The target was 50S ribosomal protein L7ae from Oscillospiraceae, and the binder was a nanobody.

Target sequence: MNRRLLSLLGIARKAGKLSLGSDAACEAALGGGCPLVLLASDLSPRTARAVSEAAARGKAETAVLRANMDEIGCAIGKRTGVLAVNDIGFAKKLLALNAED

Starting binder sequence: QVQLVESGGGSAQPGGSLRLSCAVSGSLFLPQAVGWFRQAPGKQRELVARITAAGSITNYADSVKGRFTISRDNGWNTVYLQSNSLKPEDSAVYYCNVEDFDIETRKFYNYWGQGTQVTVSS

Here is the predicted structure of the unmutated complex.
Amino acid sequence: MNRRLLSLLGIARKAGKLSLGSDAACEAALGGGCPLVLLASDLSPRTARAVSEAAARGKAETAVLRANMDEIGCAIGKRTGVLAVNDIGFAKKLLALNAED
Amino acid sequence: QVQLVESGGGSAQPGGSLRLSCAVSGSLFLPQAVGWFRQAPGKQRELVARITAAGSITNYADSVKGRFTISRDNGWNTVYLQSNSLKPEDSAVYYCNVEDFDIETRKFYNYWGQGTQVTVSS
């Protein structure tokens, strides 16, 4: 479990920089102000492909988190499989921490 | 299966330039970031630059900032490293890398190319 990654997710939530859930994340990505969409490691393949396609159309990056929905729920206070990151600074830091094992 | 092939290495004079290419083939579950790494004799492999799948986010090692530029072709087939103002300490084997998530095993796997040698004369 990457505690630094999960802690930063919590900070991003408190800063109002996350959209939670697949519908909200797809809307954020398609709206043009979302640099990154994050997927839980246990998200269904069908949902992952659908969200990734929406993110691509909106020119948002995608990444699979080294965290499942339960770990995300503990970190941000709401269980979800999909998060849009609506701030480039948080997006860069989250990607860097997620690449660390 | 993903395969990565580096090219564009060779010899350069100090202050010279080389353009490295990484051809990515095969299928990935999701579009993925590509990284350039290098390894000099007696040293550990180090990250040089990384670019995200859509190309909107890049990061660089401090030692190459302002001198190297990572870019990618539309559609993820080829990633480039434009290496300007080369120094003898840039001499190394350069590797490209992609990390893919396998949805069935729920694991991340790293794929590496064979490497291309860059030699900058001292």

Every structure and every binding outcome in this talk is a computed prediction, not a laboratory measurement, and whether any of these designs really binds is unknown.

Here's my read on the first swap, Phe101→Gln, in the binder's third CDR loop: probably a loss in affinity, and a large one. In the starting design, Phe101 lay against the target's Ser41, in a loop, and Val64, on a strand. Gln101 gave up both packing contacts and made a side-chain hydrogen bond to the backbone of Ser41 instead. My inference is that one polar contact could not make up for the lost aromatic surface. The starting design remained the running best.

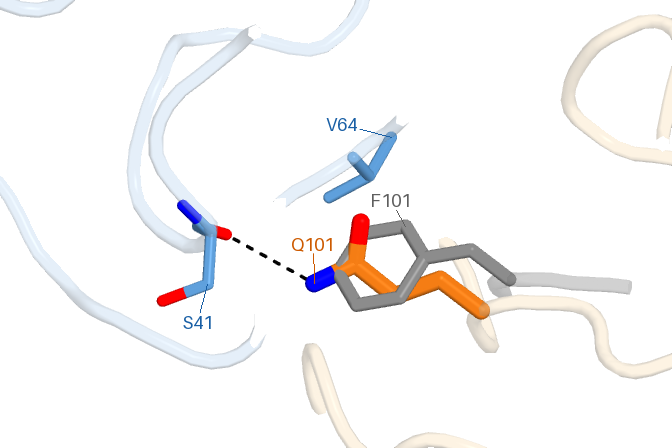
Phe101→Gln in close-up, with the old side chain in gray, the new one in orange, and the target's Ser41 and Val64 in blue. Only one of the repeated predictions is pictured each time, with dashes for its possible hydrogen bonds; only those that persist from model to model count as bonds in the text.

As a variant of the running best, Phe101→Met was predicted to be a weaker binder of the target, by a plain margin. Met101 still packed against the target's Val64 but lost Ser41. Elsewhere, the binder's Phe29 picked up a contact with the target's Pro45. Met is hydrophobic too, so the loss probably reflects the missing aromatic ring more than any loss of greasiness. The starting design was kept.

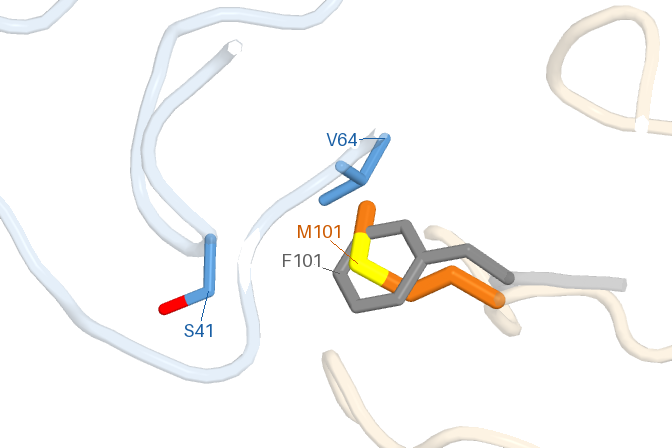
Phe101→Met in close-up, with the target's Ser41 and Val64.

The next swap was Glu99→Asn, and with it the binder's predicted affinity for the target held steady. Glu99, also in the third CDR loop, formed a salt bridge with the target's Arg66. Asn99 has no charge, but it hydrogen-bonded to the same arginine. Around it, the binder's Phe108 gained packing on the target's Leu65, while Ile57 lost its contact with Leu95. A plausible reading is that a neutral polar partner was enough for Arg66 here. With no clear gain, the swap was not carried forward.

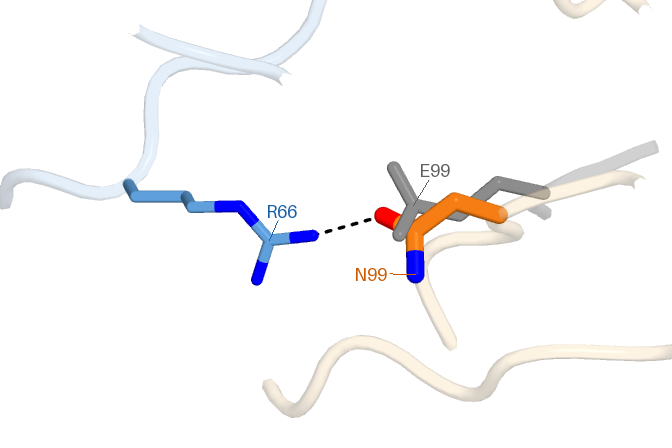
Glu99→Asn in close-up, with the target's Arg66.

The Arg106→Pro variant of the binder was predicted to engage the target less strongly than the running best did, a plain drop. Arg106, further along the third CDR loop, packed on the target's Asp42, and its side chain hydrogen-bonded to the backbone of Leu43. Pro106 kept neither contact and only came near Ser41. Proline's short, nonpolar side chain can't replace arginine's long, charged one, which is the likeliest reason. The starting design still stood.

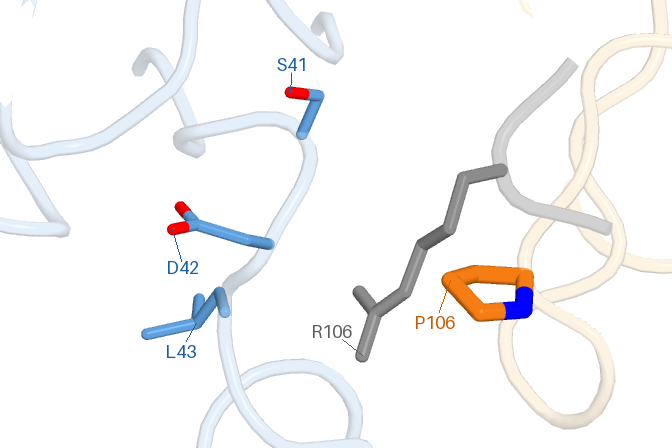
Arg106→Pro in close-up, with the target's Ser41, Asp42 and Leu43.

The Phe101→Thr variant was predicted to bind much less strongly. Back at position 101, the small threonine still packed on the target's Val64, but the contact with Ser41 was gone. Threonine offers far less surface than phenylalanine, and I'd infer that the lost bulk mattered. The running best did not change.

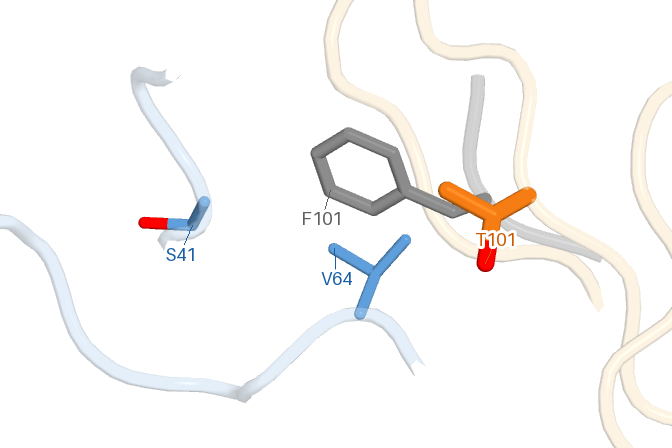
Phe101→Thr in close-up, with the target's Ser41 and Val64.

The complex formed by the target and the binder bearing Arg106→Phe was predicted to be looser than with the running best, by a large margin. Phe106 sat near the target's Ser41, Asp42 and Leu43 without making a firm contact with any of them. The hydrogen bond to Leu43's backbone was lost, as was the packing on Asp42. An aromatic ring has bulk but no charge to offer an acidic residue like Asp42, and that probably counted against it. The swap was dropped.

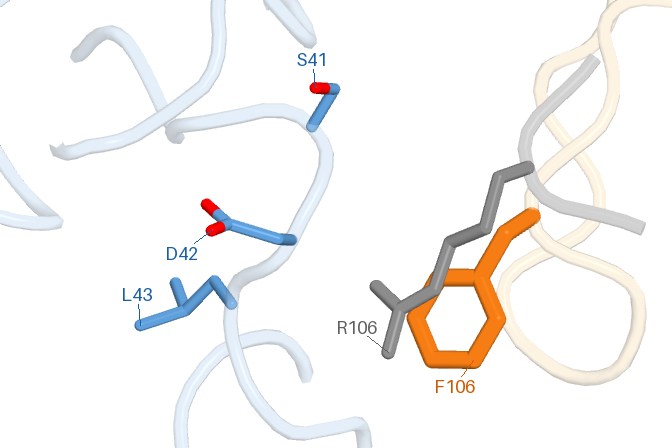
Arg106→Phe in close-up, with the target's Ser41, Asp42 and Leu43.

Here's my read on Arg106→Ser: probably a loss in affinity, of plain size. Ser106 came close only to the target's Ser41 and lost both of arginine's contacts, with Asp42 and with Leu43. Serine is polar, but short and uncharged, and polarity alone was probably not enough. The contacts don't say why phenylalanine fared worse here than serine or proline. The starting design stayed in place.

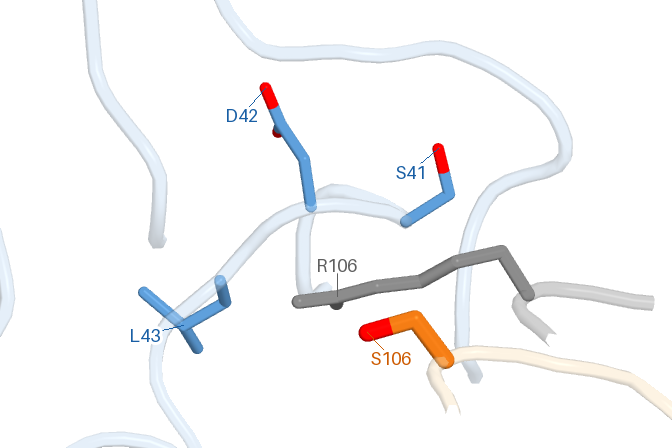
Arg106→Ser in close-up, with the target's Ser41, Asp42 and Leu43.

As a variant of the running best, Gly55→Asn was predicted to be a much weaker binder of the target. Gly55 sits in the second CDR loop, where its backbone hydrogen-bonded to the target's Glu61, on a strand. Asn55 had no lasting contact with the target at all. The surroundings moved as well: the binder's Thr52 lost its contacts with Glu61, and Ala54 lost its backbone hydrogen bond to the same residue. In exchange, Ala54 packed on the target's Leu95 and Ile57 on Ala96, while the binder's Arg50 ended up near the target's Arg66, a like charge. The likeliest reason for the drop is that asparagine added a polar side chain that found no partner. The swap was not kept.

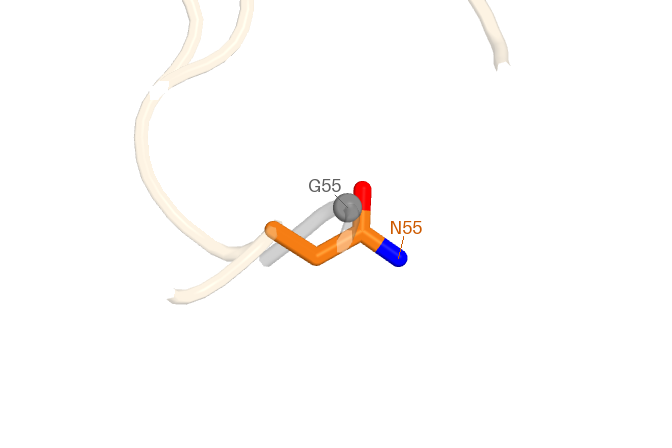
Gly55→Asn in close-up, with the old binder laid onto the new pose and no target residue close enough to be drawn.

With Phe101→Ala, the binder's predicted affinity for the target fell sharply. Ala101 kept some packing on the target's Val64 and lost Ser41, the same pattern seen with threonine. Alanine is nonpolar but tiny, so the inference is again that size was missing. The starting design held its place.

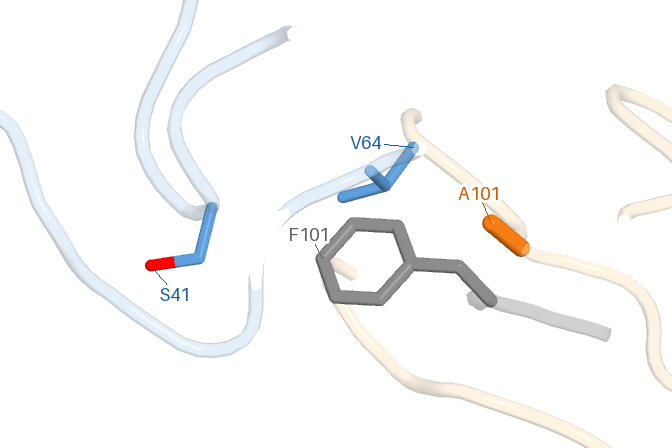
Phe101→Ala in close-up, with the target's Ser41 and Val64.

The Phe108→Ser variant of the binder was predicted to engage the target far less strongly than the running best did. Phe108, near the end of the third CDR loop, packed on the target's Val64 and Arg66. Ser108 made no lasting contact. The binder's Leu30 gained packing on the target's Ala48, which evidently did not compensate in the model. Losing a large aromatic surface probably explains most of it. The starting design was retained.

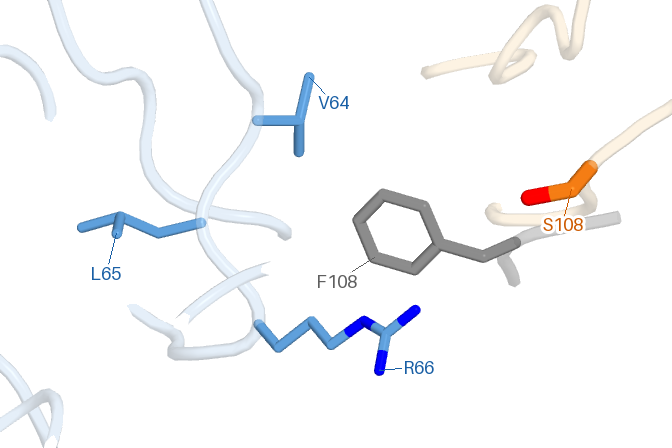
Phe108→Ser in close-up, with the target's Val64, Leu65 and Arg66.

The Phe108→Pro variant was predicted to bind less strongly, by a plain margin. Pro108 also lost the contacts with Val64 and Arg66, and the binder's Glu99 lost its salt bridge with Arg66 as well. Phe29 gained a contact with the target's Pro45. The missing aromatic surface is again the simplest reason, though the contacts don't explain why proline was ranked less harshly than serine. The running best was unchanged.

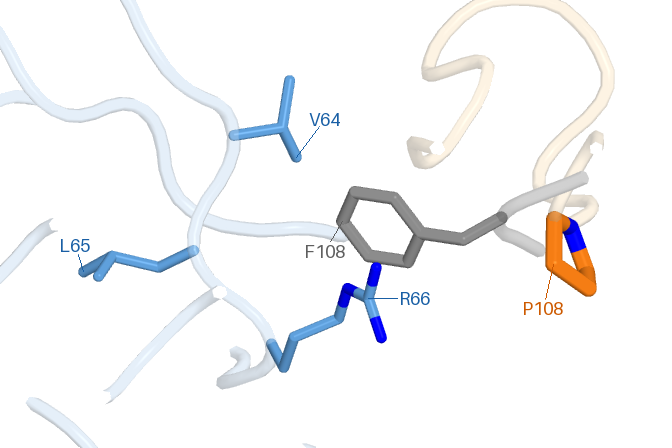
Phe108→Pro in close-up, with the target's Val64, Leu65 and Arg66.

The complex formed by the target and the binder bearing Ser56→Arg was predicted to be no different from the one with the running best. Ser56, in the second CDR loop, contacted the target's Glu61 through both its backbone and its side chain. Arg56 kept the backbone hydrogen bond and the packing on Glu61, but lost the side-chain hydrogen bond. Its longer side chain packed on the target's Pro35 and hydrogen-bonded to the backbone of the target's Lys59. The new contacts probably offset the lost one. The swap was not carried forward.

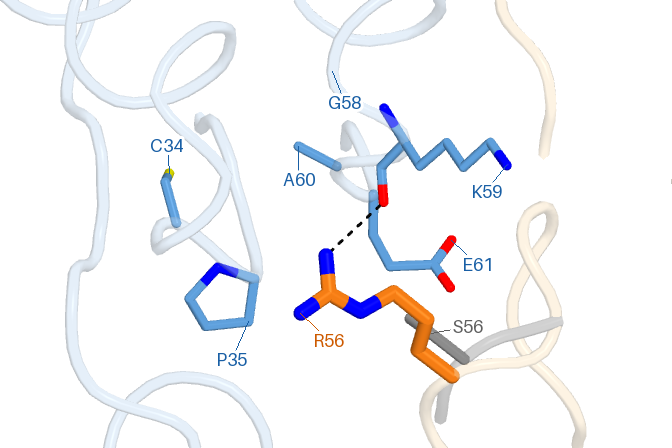
Ser56→Arg in close-up, with the target's Cys34, Pro35, Gly58, Lys59, Ala60 and Glu61.

Here's my read on Phe101→Arg: probably a loss in affinity, and a large one. Arg101 did find contacts: packing on the target's Val64 and a side-chain hydrogen bond to the backbone of Leu65. It still lost Ser41. Length and a hydrogen bond apparently did not replace an aromatic ring at this spot. The starting design stayed on.

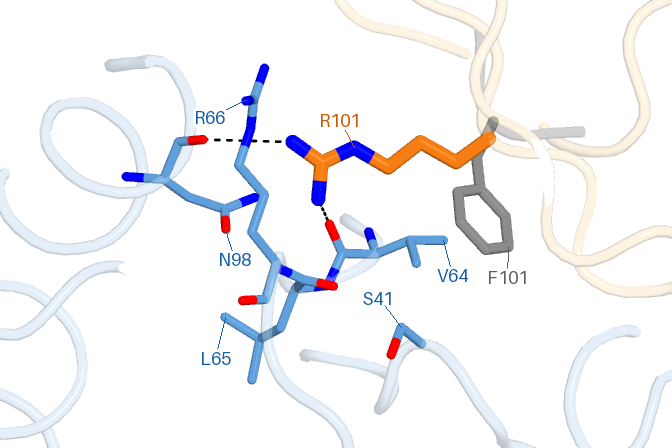
Phe101→Arg in close-up, with the target's Ser41, Val64, Leu65, Arg66 and Asn98.

As a variant of the running best, Thr52→Asn was predicted to be a weaker binder of the target, by a plain margin. Thr52, in the second CDR loop, hydrogen-bonded to the target's Glu61 and packed on it, and Asn52 did both as well. The losses were in its neighbors: Gly55 and Ser56 gave up their backbone hydrogen bonds to Glu61, and Ile57 lost its packing on the target's Ile88. The drop probably came from those lost contacts, not from residue 52's own. The starting design was kept.

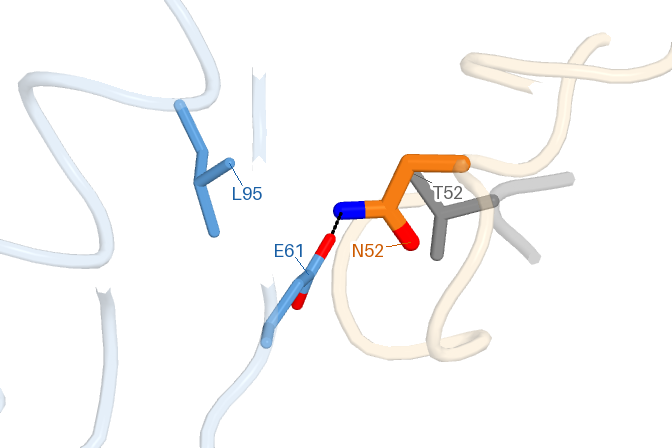
Thr52→Asn in close-up, with the old binder laid onto the new pose and the target's Glu61 and Leu95 drawn.

Leu30→Pro came next, and the binder's predicted affinity for the target fell, again plainly. Leu30, in the first CDR loop, had only slight contact with the target's Leu39, Ser52 and Val64. Pro30 had similarly slight contact with Ser52 and Thr62. So little changed that the contacts don't explain the result. The swap was set aside.

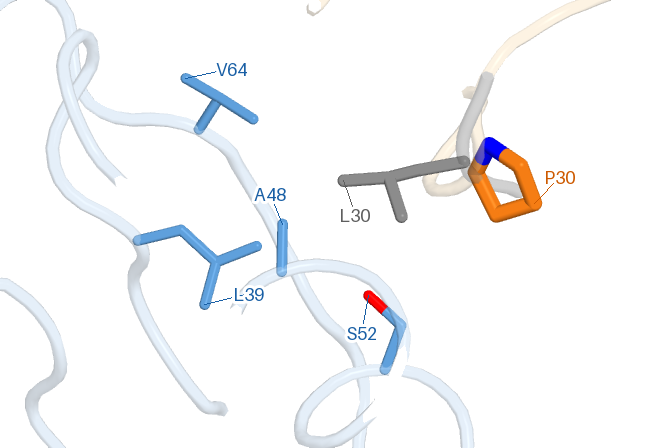
Leu30→Pro in close-up, with the target's Leu39, Ala48, Ser52 and Val64.

The Gly55→Leu variant of the binder was predicted to engage the target more strongly than the running best did, a plain gain. Leu55 kept the backbone hydrogen bond to Glu61, and its new side chain packed on the target's Glu61, Ile88, Ala91 and Leu95. As with asparagine, Thr52 lost its contacts with Glu61 and Ala54 lost its backbone hydrogen bond, while Ala54 gained Leu95 and Ile57 gained Ala96. The binder's Arg50 also hydrogen-bonded to the backbone of the target's Ala99. What probably made the difference is that a greasy side chain at 55 met greasy residues on the target's helices. This variant became the running best, and Leu55 was carried forward.

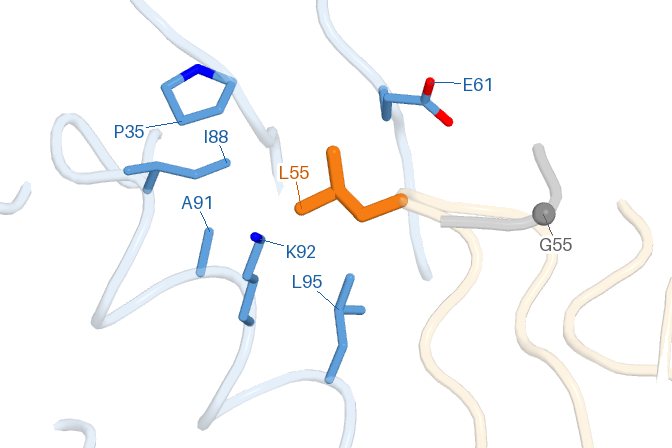
Gly55→Leu in close-up, with the old binder laid onto the new pose and the target's Pro35, Glu61, Ile88, Ala91, Lys92 and Leu95 drawn.

The Ala33→Lys variant, built on the Leu55 design, was predicted to bind more strongly, by a plain margin. Ala33, in the first CDR loop, had no lasting contact with the target. Lys33 formed a salt bridge with the target's Asp101, hydrogen-bonded through its side chain to the backbone of Ala99, and packed on Ala99, where the binder's Arg50 now packed too. It also sat near the target's Arg66, a like charge. The likely reason for the gain is that the attraction to Asp101 outweighed that repulsion. This variant became the new running best.

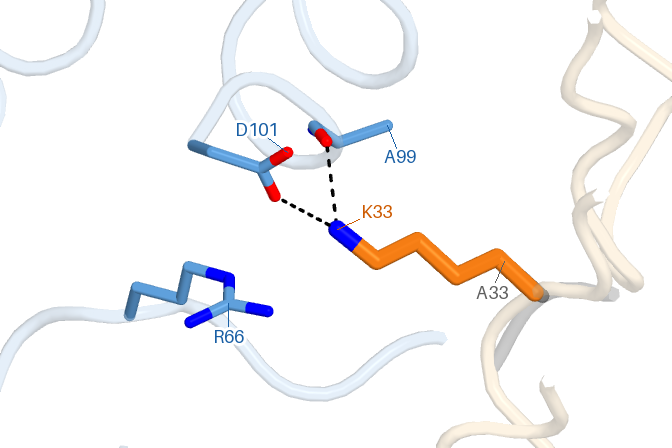
Ala33→Lys in close-up, with the target's Arg66, Ala99 and Asp101.

That was the best design overall: the starting nanobody with Gly55→Leu and Ala33→Lys, predicted to bind far more strongly than the start.

Final binder sequence: QVQLVESGGGSAQPGGSLRLSCAVSGSLFLPQKVGWFRQAPGKQRELVARITAALSITNYADSVKGRFTISRDNGWNTVYLQSNSLKPEDSAVYYCNVEDFDIETRKFYNYWGQGTQVTVSS

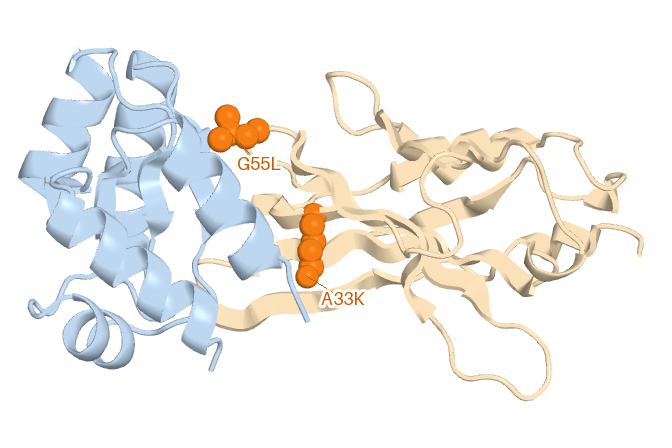
The whole final complex, with the target in pale blue, the binder in pale orange, and the side chains that differ from the start as orange spheres.

So, what do the predictions favor against this target? At binder position 101, they favor phenylalanine, set against the target's Ser41 and Val64; every smaller, polar, charged or flexible replacement tried there lost ground. At 108, phenylalanine against Val64 and Arg66 was also preferred, though only serine and proline were tested. At 106, they favor arginine, reaching Asp42 and Leu43; proline, serine and phenylalanine all fell short. At 55, they favor leucine, packed among Ile88, Ala91 and Leu95, and they warn against asparagine. At 33, a positive charge that can meet Asp101 looked useful, but lysine was the only swap tried there, and Arg66 is close enough to be a caution.

Other positions gave more room. At 99, either glutamate or asparagine seemed to satisfy Arg66, and at 56, serine and arginine came out alike. Threonine at 52 and leucine at 30 were each preferred over the single alternative tried, for reasons the contacts show only partly, or not at all. Broadly, the predictions favor keeping aromatic bulk on Val64, placing greasy side chains against the helices, putting positive charge near Asp42 and Asp101, and avoiding polar side chains that find no partner.